Client: The target is a DUF2750 domain-containing protein from Exiguobacterium: MFGLSAETDNGWAYAPSIIETTDVLLFFSTPEGALACKAEEWEDYHLIELPLDLFVAGWLPNMADDGLLCGLDWSSDLKGMEYDPETVLETIEEAN

The starting nanobody, numbered sequentially, is: QVQLVESGGGLAQAGGSLRLSCAASGRTDDIDRYAWFRQPPGKEREFVAAGEQLAGSTYYADSVKGRFTISRDNAKNTVYLQMNSLKPEDTAVYYCAAAVYGLSLSPSSFKYWGQGTQVTVSS

Here is the predicted structure of the unmutated complex.
């Protein structure tokens, strides 16, 4: 998985959820998809690869505990679906 | 479950150096962000330094920039804070902190904390 991360204190790129009172962490299946979102408030963010093993074993369970959501492969205008981390985990395990 | 234990604190003279260590144990493979905070006497806990494993980025508070260096030894699961050119105002309890992912440098963004180690710098 790919994403954008700040060079400074902001960390991993996220957006406010439109359906819940929480944040949506943004993840991309390709580096090109992530870089297409590198604009405006995220112009100074840089591309980071998150190894799939860490995503599945570490990030998704912790995001579930923290009540955070996943945005997968959002368009460059920052629109897309918001998923529960548990749903994303099940989808990845089913595809493998 | 991640457990953090600080060591290396103690007494130093102004202009001296100390190196703090933070040994991590438990499920440490998932930790991406590590940090040092400090609490001076009678003051609130304040940010000192942070690093990210995946990005390799480091960030420092203005008051320590150029004097302190954060680093990590993945083979030992240990985070370090090299403190050079120490000043009396560096006197504080130093805390190691860790998180799976980085969203901010606020203390509330760190899930795991050590118990702290005292650093005292005399003039």
């Amino acid at each position: 998985m790919f994403g954008l991360s700040a060079e400074t204190d902001n960390g991993w790129a996220y957006a406010p959820s439109i359906i819940e009172t929480t944040d949506v962490l943004l993840f991309f299946s390709t580096p090109e998809g992530a870089l297409a979102c590198k604009a405006e408030e995220w112009e100074d963010y840089h591309l980071i690869e998150l190894p799939l093993d860490l995503f599945v074993a570490g990030w998704l369970p912790n995001m579930a505990d923290d009540g955070l959501l996943c945005g997968l492969d959002w368009s460059s205008d920052l629109k897309g679906m918001e998923y529960d981390p548990e749903t994303v985990l099940e989808t990845i395990e089913e595809a493998n | 479950q991640v457990q953090l234990v600080e060591s290396g604190g103690g007494l130093a003279q102004a202009g001296g150096s100390l190196r703090l260590s933070c040994a991590a144990s438990g499920r440490t493979d998932d930790i991406d962000r590590y940090a040092w905070f400090r609490q001076p006497p009678g003051k609130e806990r304040e940010f000192v330094a942070a690093g990210e494993q995946l990005a390799g980025s480091t960030y420092y508070a203005d008051s320590v920039k150029g004097r302190f260096t954060i680093s990590r030894d993945n083979a030992k699961n240990t985070v370090y804070l090299q403190m050079n050119s120490l000043k009396p105002e560096d006197t504080a309890v130093y805390y190691c902190a860790a998180a799976v992912y980085g969203l901010s440098l606020s203390p509330s963004s760190f899930k795991y904390w050590g118990q702290g180690t005292q650093v005292t710098v005399s003039s």

Consultant: All structures and binding outcomes here come from computation, not measurement.

Client: What does S to F at position 57 in the nanobody's CDR2 do?

Consultant: It is predicted to be harmless, but no improvement. S57 only grazes target E7 and H46, while the ring rests against both and A6. The extra contact brings no evident benefit, so the start remains the running best.

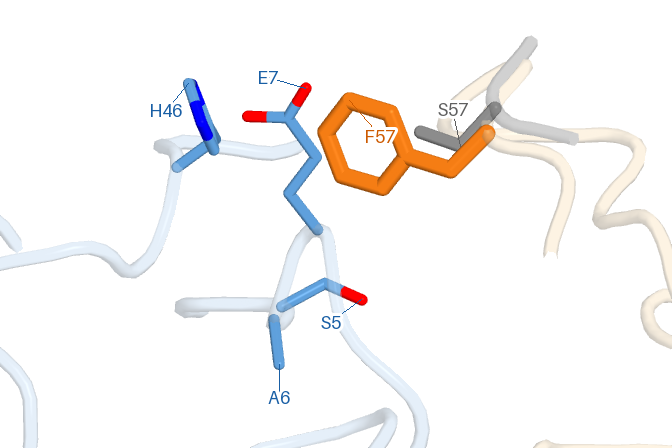
S57F near target S5, A6, E7 and H46, with the old side chain gray, the new one orange and target residues blue. In every panel, a dashed line is a polar contact in that particular model; some don't hold up in repeat predictions, and the text doesn't count them.

Client: And V to F at position 100, in CDR3?

Consultant: Predicted affinity is lower. V100 sits against target W59 and N62, on a helix. The mutant has no reliable pose, so its contacts cannot explain the loss.

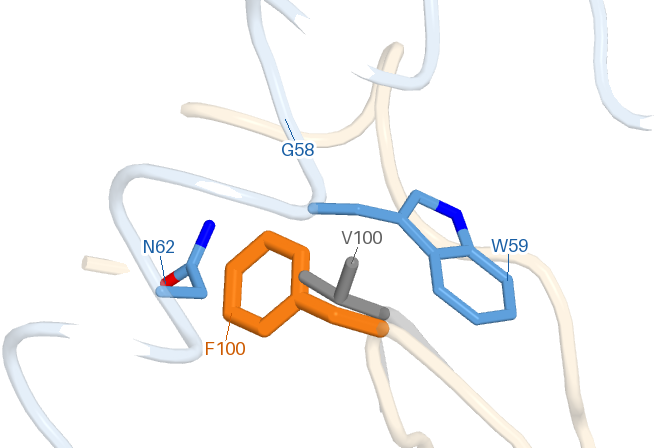
V100F with target G58, W59 and N62.

Client: What if V to F at position 100 comes with D to T at position 30, in CDR1?

Consultant: The pair comes out level with the start in the prediction and is not kept. T30 touches target G58 as D30 did, while F100 meets target N62 and hydrogen-bonds through its backbone to W59. Threonine seems to offset the cost of F100, perhaps by removing a negative charge near an acidic target.

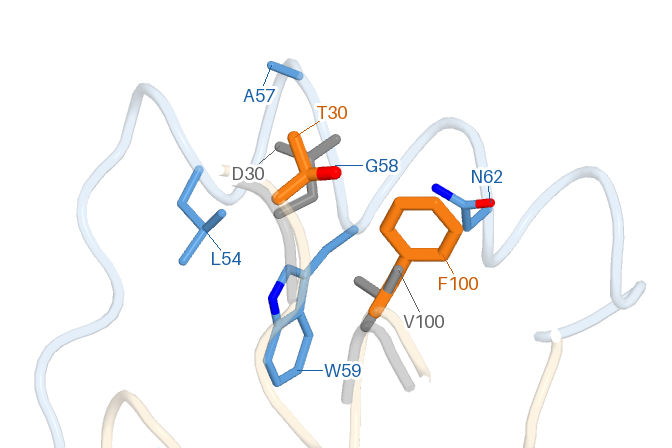
V100F and D30T with target L54, A57, G58, W59 and N62.

Client: How about V to F at position 100 with G to P at position 102?

Consultant: This mutant is inferior by the score. G102 had a backbone hydrogen bond with target W12, but now no pose is dependable. F100 already loses alone, so this says little about proline.

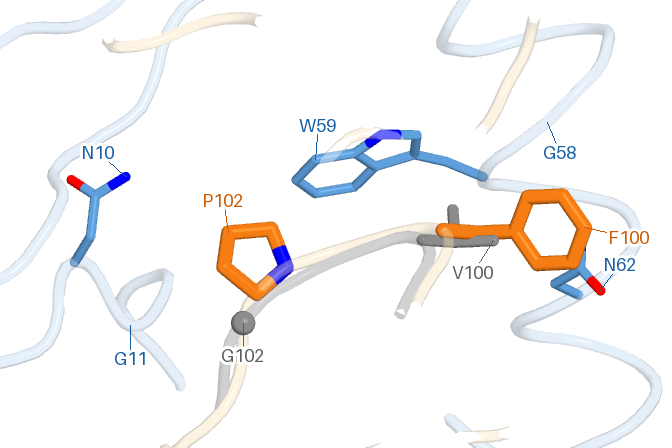
V100F and G102P with target N10, G11, G58, W59 and N62.

Client: What about D to T at position 30 with L to H at position 103, in CDR3?

Consultant: Predicted affinity is higher, and both mutations enter the running best. L103 lay against target Y14 and L25. H103 contacts Y14, D23 and L68 and hydrogen-bonds to D23, so a polar ring plausibly suits this partly acidic patch. T30 stays on target G58, while binder D32 gains contact with target W59, and binder V100 with G58. Either mutation could contribute.

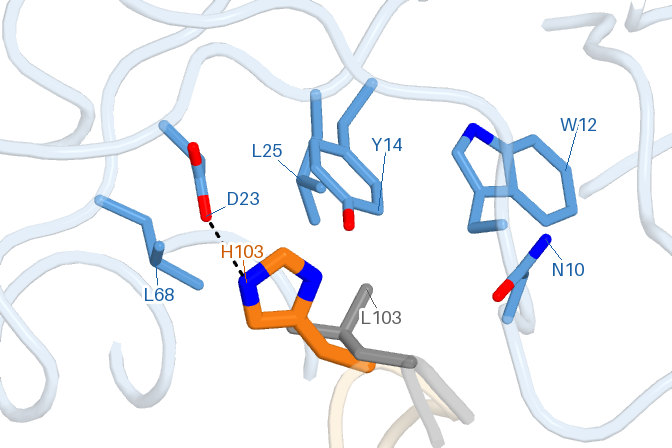
L103H with target N10, W12, Y14, D23, L25 and L68.

Client: And L to D at position 54, in CDR2, with Y to L at position 101, in CDR3?

Consultant: The mutant comes out far behind in the prediction, with no trustworthy pose. Binder L54 had covered target I48 and L50. Y101 had nestled among target W59, N62, M63 and L68, hydrogen-bonding to D66 and the N62 backbone. A charge on a greasy patch could be costly, as could losing the ring and hydroxyl.

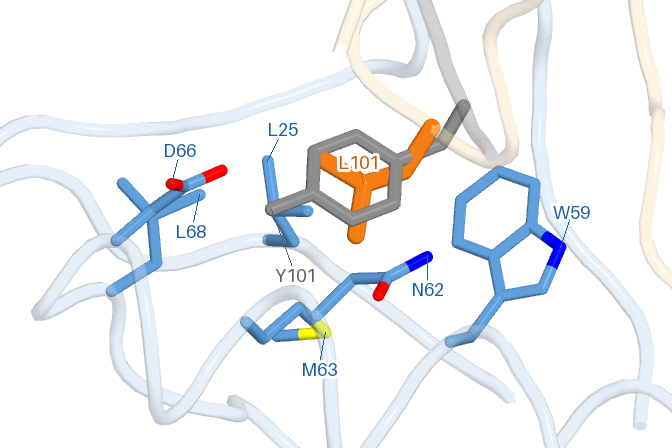
Y101L with target L25, W59, N62, M63, D66 and L68.

Client: In CDR1, what about D to W at position 29 and D to S at position 32?

Consultant: Together they are predicted to be very harmful. D29 only brushed target L54, and D32 leaned on target W59. The mutant cannot be placed confidently, and those modest contacts hardly explain so large a drop.

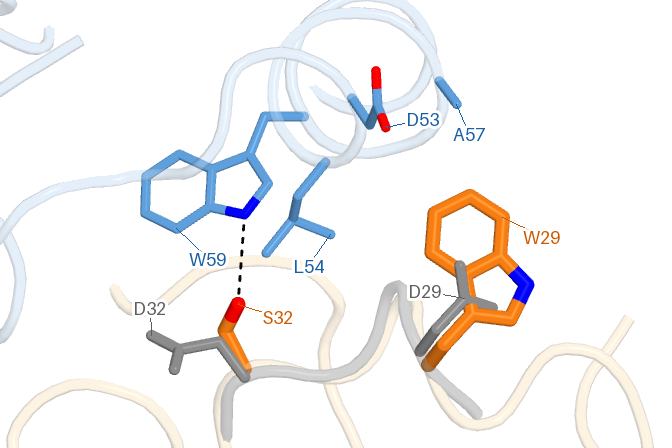
D29W and D32S with target D53, L54, A57 and W59.

Client: How do E to T at position 52 and L to I at position 54 fare, in CDR2?

Consultant: Predicted affinity is lower. T52 exchanges a hydrogen bond to target S5 for contact with N10, and I54 merely skims target I48 and L50, where leucine sat snugly. Binder R33 and S57 gain hydrogen bonds around target D9 and N10, but binder Y59 lets go of target A6, E7 and T8. Isoleucine's branching may fit poorly, though its effect is not isolated.

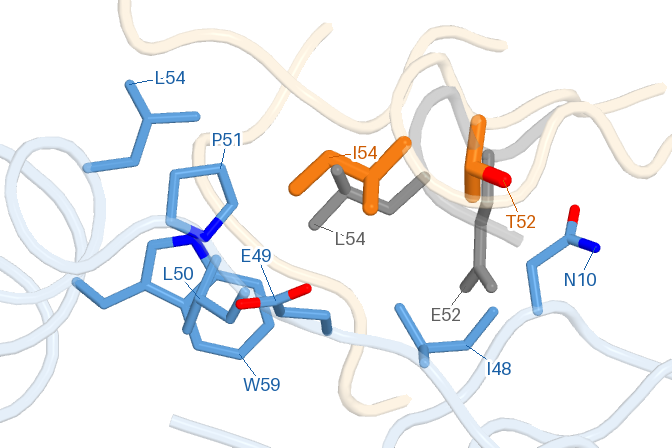
L54I and E52T with target N10, I48, E49, L50, P51, L54 and W59.

Client: And T to M at position 30 with E to A at position 52?

Consultant: The prediction is about unchanged, so neither is kept. M30 touches target A57 instead of G58. A52 trades target S5 for N10, again with new bonds from binder R33 and S57 and lost contacts from binder Y59. The S5 bond looks dispensable.

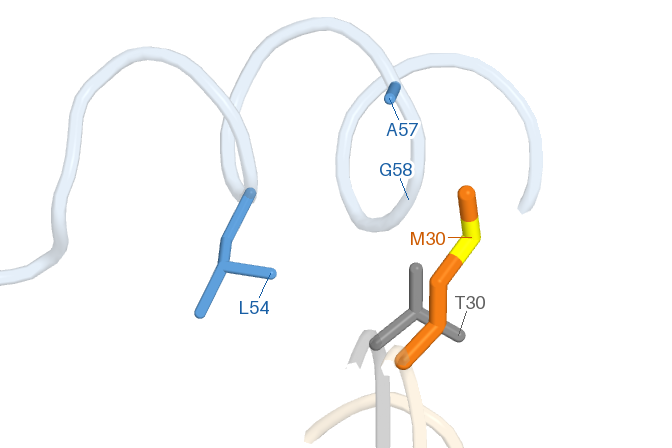
T30M with target L54, A57 and G58.

Client: What about V to Y at position 100 with H to L at position 103?

Consultant: This mutant falls behind in the prediction. Y100 keeps target N62, loses G58 and meets W59 through a backbone hydrogen bond. L103 touches target L25 and L68 but gives up Y14 and the bond to D23. Losing that bond is a plausible cause, though both positions change.

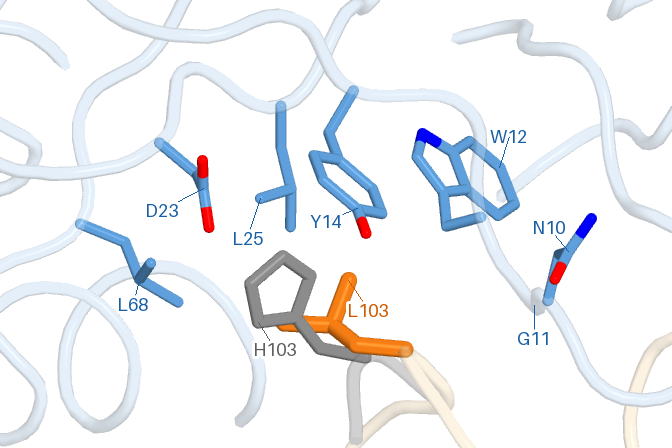
H103L with target N10, G11, W12, Y14, D23, L25 and L68.

Client: And Y to L at position 59, in CDR2, with G to P at position 102?

Consultant: The pair is superior by the score and joins the running best. L59 still contacts target E7 and T8, without tyrosine's hydrogen bonds to the A6 and T8 backbone. P102 preserves the backbone bond with target W12 and adds contact with target W59, while binder Y101 reaches target L25. Proline may stiffen CDR3 and supply nonpolar surface, but the credit cannot be divided.

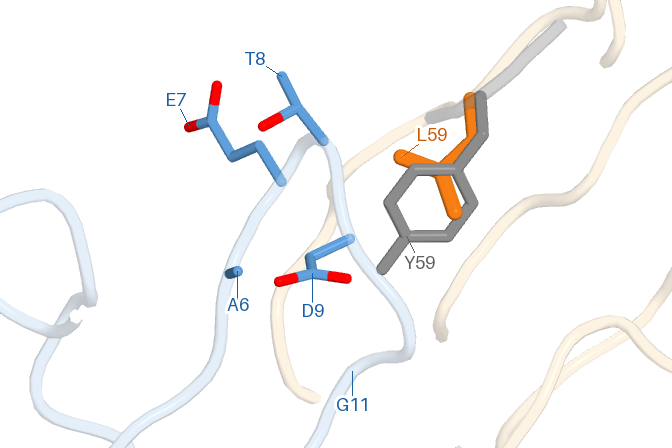
Y59L with target A6, E7, T8, D9 and G11.

Client: How about S to E at position 57 with K to G at position 111, in CDR3?

Consultant: They are predicted to be harmless overall, and the running best stands. Besides target E7, E57 now touches A6 and hydrogen-bonds to S5. G111 loses lysine's hydrogen bond to target N62 and salt bridge with D65. Gain and loss may cancel, or both may be minor.

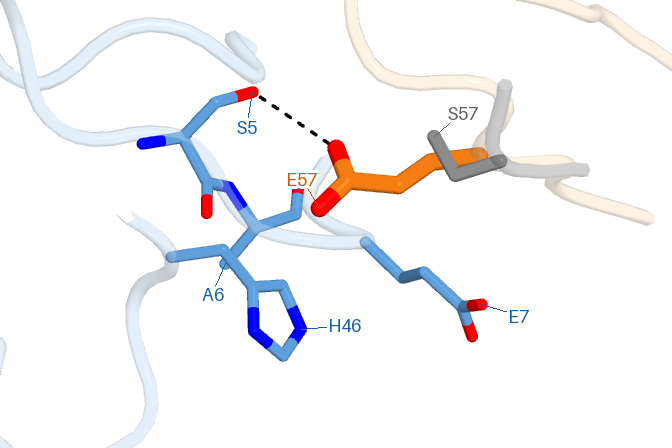
S57E with target S5, A6, E7 and H46.

Client: What does V to E at position 100 do?

Consultant: It is predicted to be harmful. E100 retains target G58, N62 and a backbone bond to W59, but no longer packs against that tryptophan. A negative charge may be unwelcome on a helix carrying target D65 and D66.

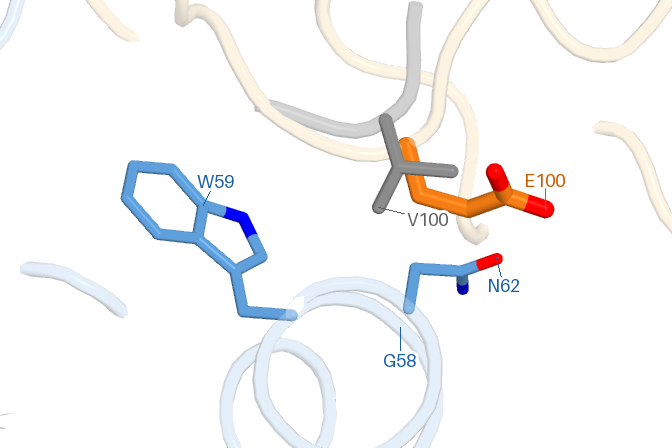
V100E with target G58, W59 and N62.

Client: And L to T at position 54?

Consultant: Predicted affinity is lower. Both residues touch target L50, so no lost partner explains it. Threonine is smaller and more polar, and probably covers this hydrophobic patch less well.

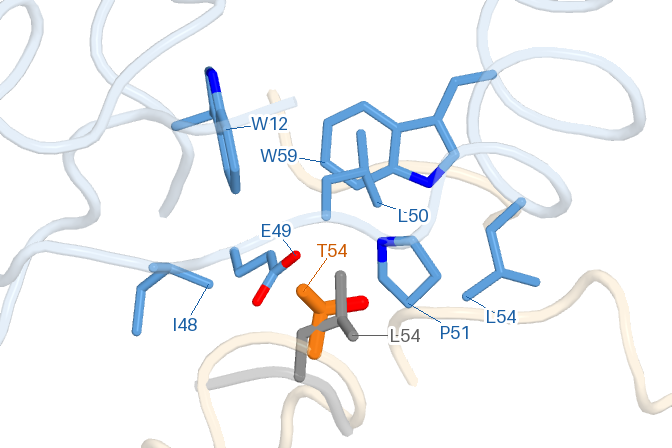
L54T with target W12, I48, E49, L50, P51, L54 and W59.

Client: What about R to Y at position 33, in CDR1?

Consultant: It is far inferior by the score. R33 only grazes target D9, N10 and G11, and Y33 makes no lasting contact. Binder V100 also loses its backbone bond to target W59. These changes seem small for such a drop; arginine may offer useful positive charge or support the binding loops.

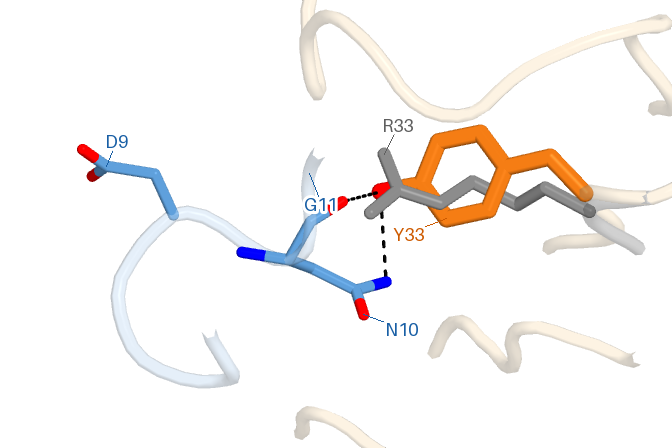
R33Y with target D9, N10 and G11.

Client: And V to Y at position 100 alone?

Consultant: It comes out ahead in the prediction and becomes the running best. Y100 keeps target G58 and N62 but leaves W59, while binder T30 gains target A57 and binder L54 regains target I48. The nanobody may settle better overall. Tyrosine's earlier loss came with L103 and without L59 or P102, so context appears to matter.

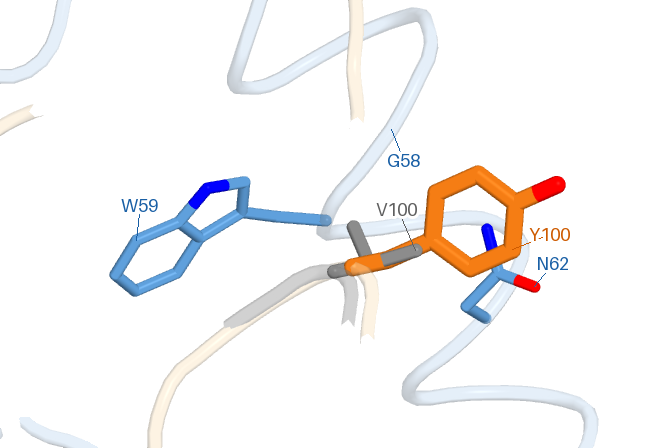
V100Y with target G58, W59 and N62.

Client: Which design is best overall?

Consultant: That mutant, with T30, L59, Y100, P102 and H103. Its predicted affinity is much higher than the start's, with moderate confidence in the interface. Its sequence is: QVQLVESGGGLAQAGGSLRLSCAASGRTDTIDRYAWFRQPPGKEREFVAAGEQLAGSTLYADSVKGRFTISRDNAKNTVYLQMNSLKPEDTAVYYCAAAYYPHSLSPSSFKYWGQGTQVTVSS

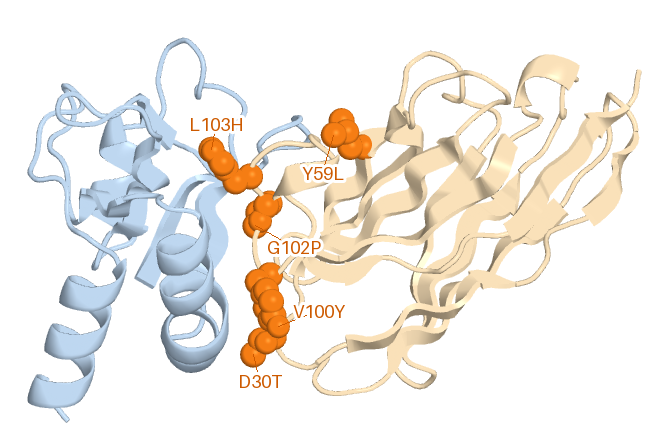
The final complex, target pale blue and binder pale orange, with side chains that differ from the start as orange spheres.

Client: What does this target want from a binder?

Consultant: The predictions favor an interface centered on CDR3. Binder Y101 fills the hydrophobic patch of target L25, W59, M63 and L68 and bonds to D66. Beside it, they favor an uncharged Y100 against target G58 and N62, a rigid P102 on target W59, and a hydrogen-bonding H103 at target D23, though the latter two improved only alongside other mutations.

Outside CDR3, they favor keeping leucine at 54 over target I48 and L50, and arginine at 33 near target D9. Neutral T30 and nonpolar L59 fit well, while binder position 57 looks tolerant. They argue against glutamate at 100, smaller polar residues at 54, tyrosine at 33, and the paired replacements tried at 54 and 101 or at 29 and 32.